The binder covered a broad surface on a putative nucleoside-diphosphate sugar epimerase from Bacillota: a hydrophobic patch of helices and loops, a polar stretch near the N-terminus, and a C-terminal helix carrying both charges. None of these binders was made or assayed, so all structures and binding effects are predictions.

Target sequence: MKITVLGSLGNINRNYLPSLIADGHDVTVITSSNDRIADIEALGAKPAVGSNLDVEFLAQAFAGSDVVYLMISGINYASGTDMRQTAIDLAENYKVAVLKSGVKNVVNLSSVGADNANAGILYSYHSVEDALNSLESVNIVHIRPVGFYSNLFVDMQSLKTQQTIFSPISVDIPQGWVSPVDIANVVYAMISHTPAGKSAKFIVSDWATGNDWLNALAEEGIEAKYQQISVETLAENMKKIGFHENTANGFAQMNRACENADEFYASLRATDYHLGKVKVGDFAKVFADVYNKSV

Starting minibinder, 76 residues: MNEFFFLFLFMKELLEEILYSFPPEDIEKLTDKDSEKYKEARRKLEEEAKKRGVPKEELWVFFMGLVEQRLFEMKR

The binder engaged mainly through helices 1 and 4. Each mutant was built on, and compared with, the best design so far, which I call the template.

## Phe22Tyr and Met64Trp

Following Phe22Tyr and Met64Trp, the binder was predicted to bind far more tightly. On helix 4, Met64 had only grazed target Val290, whereas Trp64 lay against target Lys293, whose long aliphatic stem suits a ring. Loop residue 22 brushed target Arg14 before and after. Neither swap was tried alone, and both entered the template.

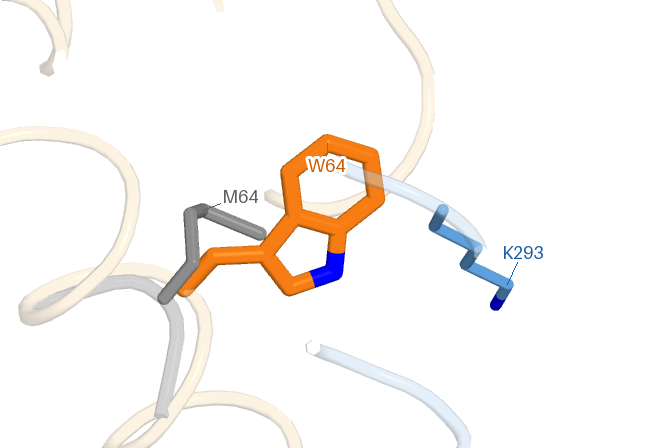
Met64Trp beside target Lys293, with the old side chain gray, the new one orange and the target blue. In every panel, a dashed line is a polar contact in that particular model; the discussion ignores those that don't recur across predictions.

## Phe10Met and Glu68Val

The change to Phe10Met and Glu68Val made the modelled hold far looser. On helix 1, Met10 kept the ring's neighbours, target Tyr77, Ala78 and Ile241 through Phe243, but lost a backbone hydrogen bond to Ala78. Val68 escaped repulsion from target Asp289 but gave up the salt bridge to target Lys293. Either loss could have mattered.

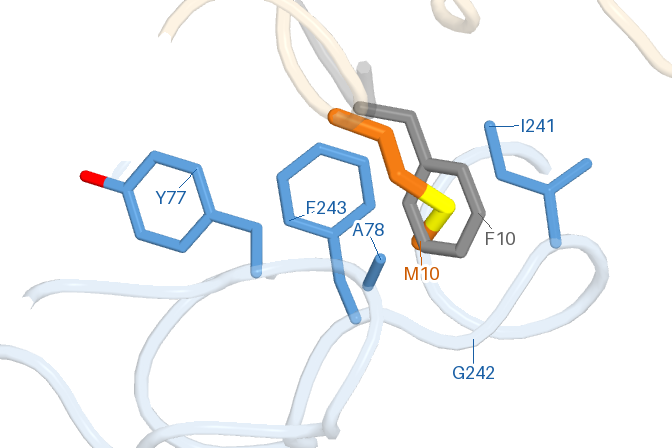
Phe10Met among target Tyr77, Ala78, Ile241, Gly242 and Phe243.

## Trp64Leu and Glu68Lys

As for Trp64Leu and Glu68Lys, the binder ended up with far better predicted binding. Lys68 formed a salt bridge with target Asp289, which had faced a like charge in Glu68, although target Lys293 now became the like-charged neighbour. Leu64 left Lys293 and only skimmed target Val290. Pairing with the aspartate may have been the better bargain, but the swaps were not separated. Both were carried forward.

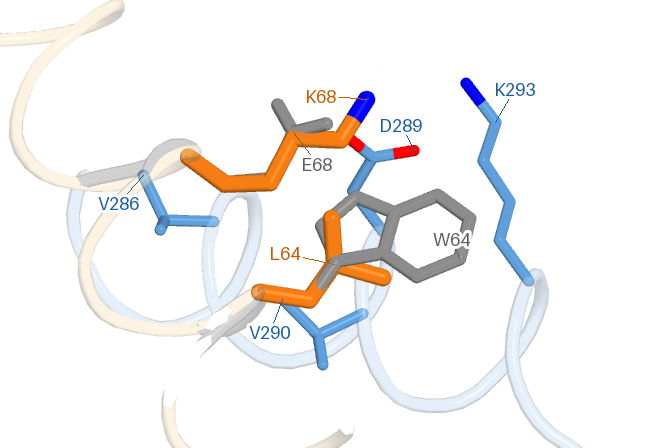
Glu68Lys and Trp64Leu with target Val286, Asp289, Val290 and Lys293.

## Glu58Ser and Phe72Asn

Edited by Glu58Ser and Phe72Asn, the binder was expected to bind far less strongly. On helix 4, Ser58 still hydrogen-bonded to target Gln157 but no longer rested against it. Phe72 had covered target Val278, Asp282 and Val286, while the small, polar Asn72 reached only Val286. Reduced burial was a likely cost.

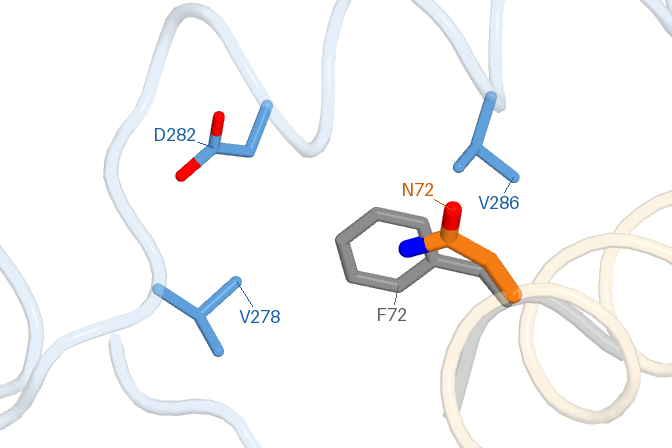
Phe72Asn with target Val278, Asp282 and Val286.

## Phe6Gln and Phe62Asp

In the Phe6Gln and Phe62Asp mutant, the computed interaction was greatly weakened. Phe6 had nestled among target Val154, Leu234, Asn237 and Met238, and Phe62 against target Phe153. The mutant could not be placed reliably, so its contacts are unknown. Polar replacements presumably suited this greasy surface poorly.

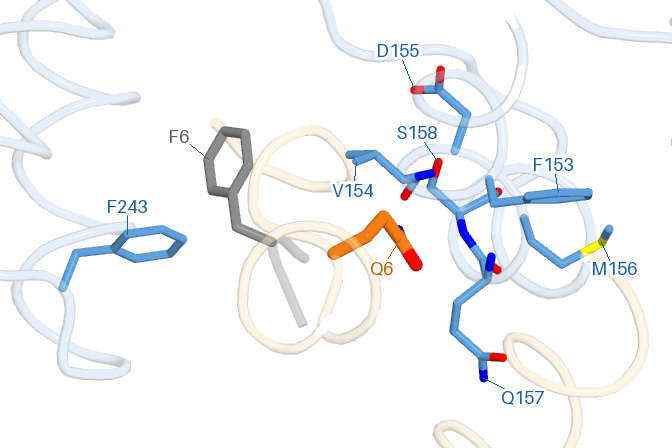
Phe6Gln, laid onto the template's pose, near target Phe153 through Ser158 and Phe243.

## Tyr20Phe and Ser21Lys

After Tyr20Phe and Ser21Lys, predicted binding was far less tight. At the end of helix 1, Phe20 kept tyrosine's contacts with target Gly10, Asn11 and Arg14. Ser21 had scarcely reached the target, while Lys21 bridged to target Asp35 and pressed against target Arg36. These local contacts don't explain the drop, though binder Phe5, Phe6 and Leu7 lost some packing.

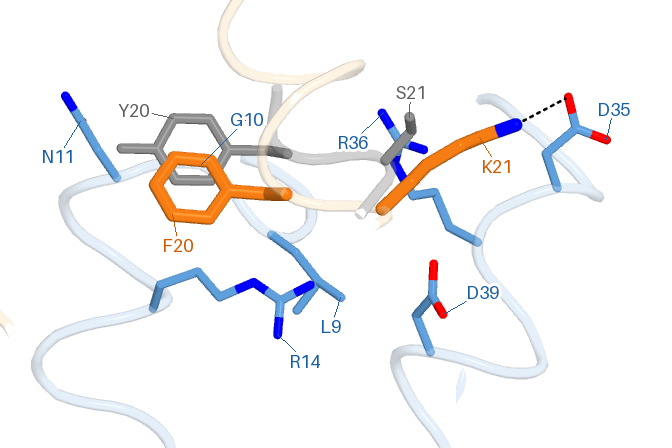
Tyr20Phe and Ser21Lys with target Gly10, Asn11, Arg14, Asp35 and Arg36.

## Val61Ile and Phe72Glu

The swaps were Val61Ile and Phe72Glu, and the effect was a looser predicted hold. Ile61 kept target Ser294 and added target Met156. Glu72, like asparagine earlier, retained only target Val286, and its charge would be a poor match for target Asp282. Losing the ring probably outweighed any gain from isoleucine.

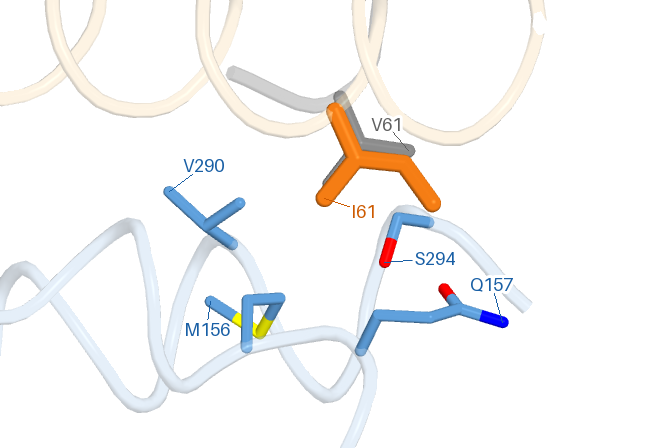
Val61Ile with target Met156, Gln157, Val290 and Ser294.

## Lys12Gln and Ser21Lys

With Lys12Gln and Ser21Lys, the binder ended up far worse in modelled binding. Lys12, on helix 1, had hydrogen-bonded to target Asn151, and Ser21 had lightly touched target Arg36 and Asp39. No trustworthy pose emerged, so the contacts cannot say which swap hurt.

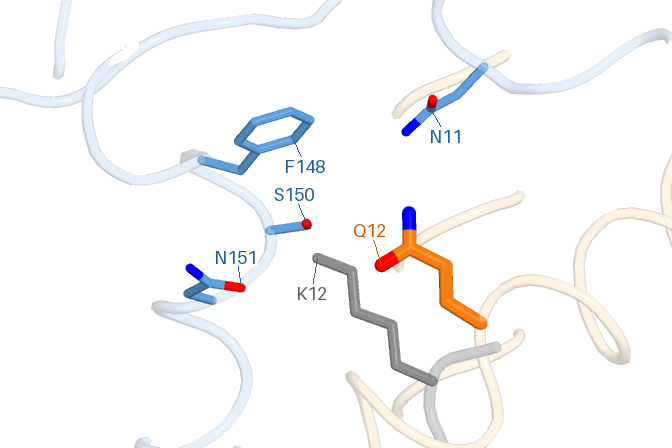
Lys12Gln with target Asn11, Phe148, Ser150 and Asn151.

## Leu7Phe and Ser21Lys

Given Leu7Phe and Ser21Lys, the binder was predicted to bind much less strongly. Phe7 met target Ile241 just as leucine had, and Lys21 again paired with target Asp35 beside Arg36. Binder Phe5 and Phe8 lost packing. Every Lys21 mutant fared badly, which casts suspicion on that lysine, although it never appeared alone.

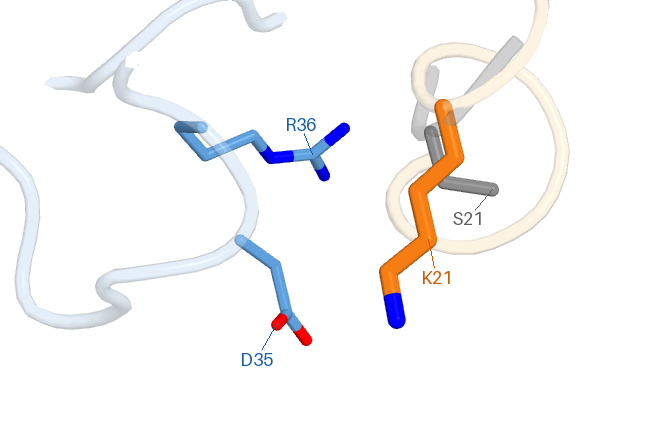
Ser21Lys with target Asp35 and Arg36.

## Glu3Met and Glu73Phe

In the Glu3Met and Glu73Phe mutant, the predicted interaction was sharply weakened. Glu3, in the opening loop, had only brushed target Ile241, while Glu73 on helix 4 had leaned on target Val181. Both acids became hydrophobic, but without a dependable pose the cause remained unclear.

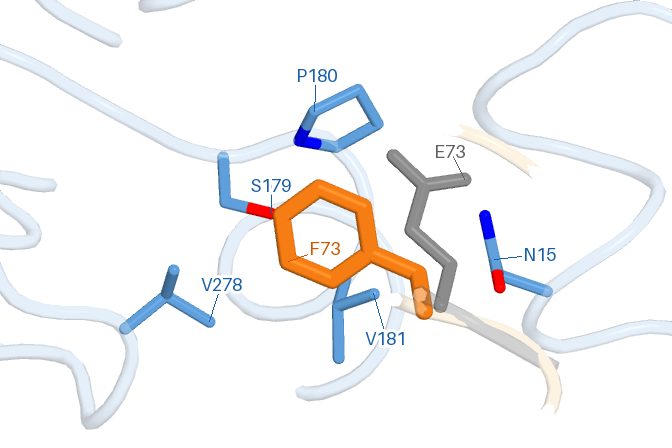
Glu73Phe, laid onto the template's pose, near target Asn15, Pro180, Val181 and Val278.

## Glu13Met and Lys68Met

Following Glu13Met and Lys68Met, the binder was computed to bind far less tightly. On helix 1, Met13 kept target Tyr77 but lost target Ile75. Met68 still lay against target Asp289 and Val290 but could not form the salt bridge. Methionine roughly mimics lysine's stem, so the charge may have mattered, though the other swap clouds that reading.

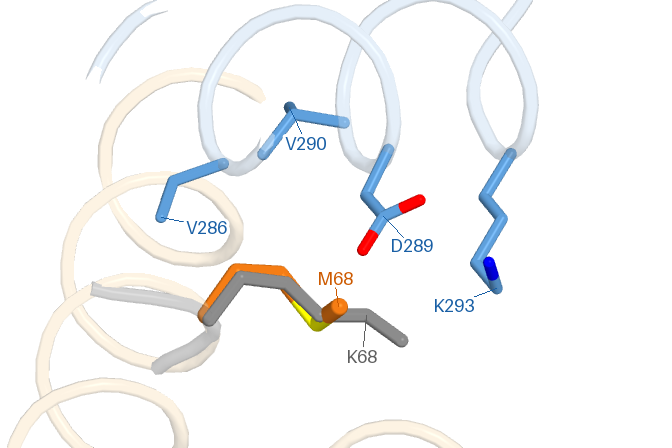
Lys68Met with target Val286, Asp289, Val290 and Lys293.

## Leu9Arg and Glu58Ile

The change was Leu9Arg with Glu58Ile, and the modelled hold became far looser. Binder Leu9 had sat against target Val154. In a different pose, Arg9 reached target Leu109 and Phe148 and hydrogen-bonded to target Tyr125 and the Ser110 backbone. Ile58 lost the hydrogen bond to target Gln157. A charge on the hydrophobic face of helix 1 may have displaced the binder.

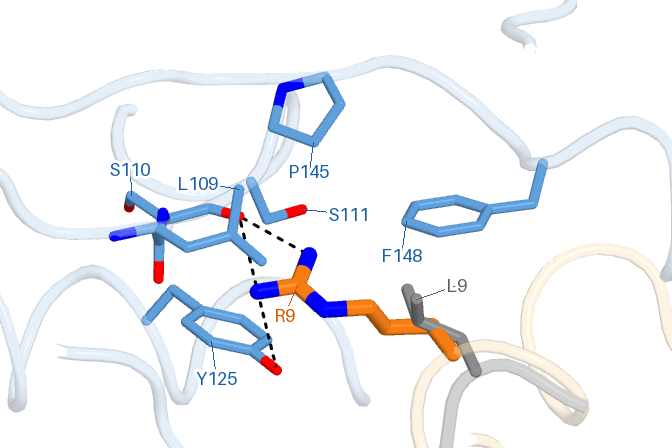
Leu9Arg, with the old binder laid onto the new pose, near target Leu109, Ser110, Tyr125 and Phe148.

## Glu13Lys and Glu16Ala

As for Glu13Lys and Glu16Ala, predicted binding ended up far worse. Lys13 touched target Asn76 instead of Ile75 and Tyr77, and Ala16 lost a glancing contact with target Asn11. Together with the methionine result, this hinted that glutamate at binder position 13 fitted that target loop better.

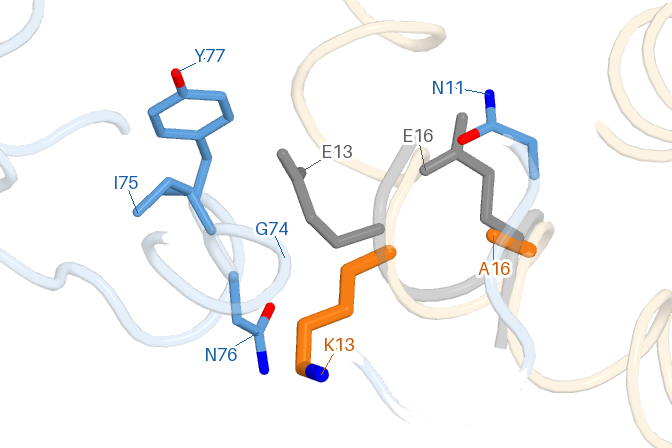
Glu13Lys and Glu16Ala with target Asn11 and Gly74 through Tyr77.

## Phe10Met and Phe62Leu

Edited by Phe10Met and Phe62Leu, the binder was expected to bind less strongly. Leu62 still met target Phe153, but Met10 lost target Tyr77, Gly242 and the backbone bond to Ala78. That bond vanished in both Met10 mutants, suggesting that the ring helped seat the backbone.

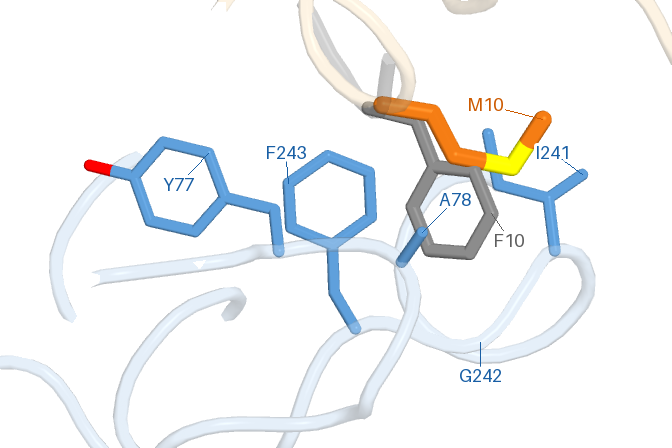
Phe10Met with target Tyr77, Ala78 and Ile241 through Phe243.

## Tyr20Gln and Arg76Gln

In the Tyr20Gln and Arg76Gln mutant, the predicted interaction was strengthened. Tyr20 had rested on target Gly10, Asn11 and Arg14. Gln20 kept the backbone bond to Arg14 and added hydrogen bonds to target Ser8, Arg36 and the backbone of target Leu9. An amide both donates and accepts, which plausibly suited this polar site. The binder's last residue also shifted, as Gln76, from target Val278 to Val181, so the credit could not be divided. Both swaps were kept.

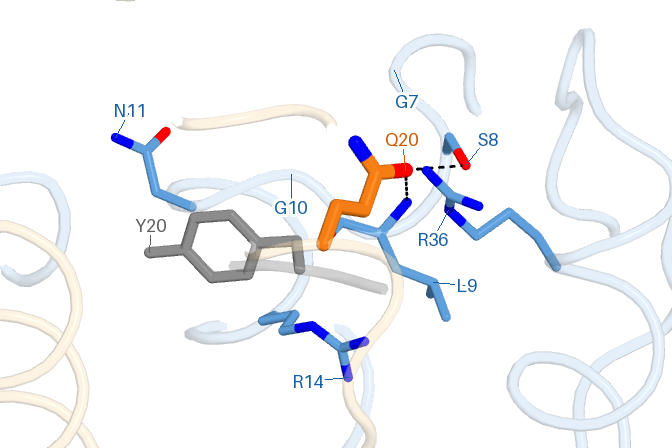
Tyr20Gln with target Gly7 through Asn11, Arg14 and Arg36.

## The design and its interface

The best design overall carried Tyr20Gln, Phe22Tyr, Met64Leu, Glu68Lys and Arg76Gln. It had a confidently modelled interface and far better predicted binding than the start.

Its sequence: MNEFFFLFLFMKELLEEILQSYPPEDIEKLTDKDSEKYKEARRKLEEEAKKRGVPKEELWVFFLGLVKQRLFEMKQ

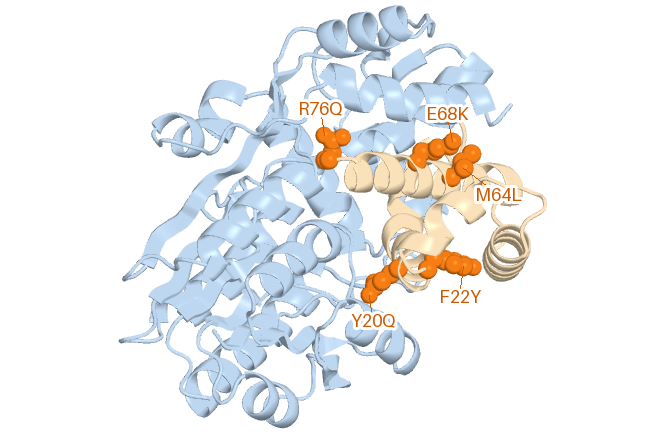
The whole final complex, with the target pale blue, the binder pale orange and side chains that differ from the start as orange spheres.

Since swaps came in pairs, preferences at single positions are inferences. The predictions favored a hydrophobic binder face, with Phe6, Leu9 and Phe10 on helix 1 and Phe62 and Phe72 on helix 4. Around it they favored well-matched polar residues: lysine at binder position 68 for target Asp289, glutamine at 20 for target Ser8 and Arg36, and the binder's existing Lys12, Glu13, Glu58 and Glu73. They argued against shrinking the aromatic anchors, putting polar or charged groups on the hydrophobic face, and placing lysine at binder position 21, despite the salt bridge it offered.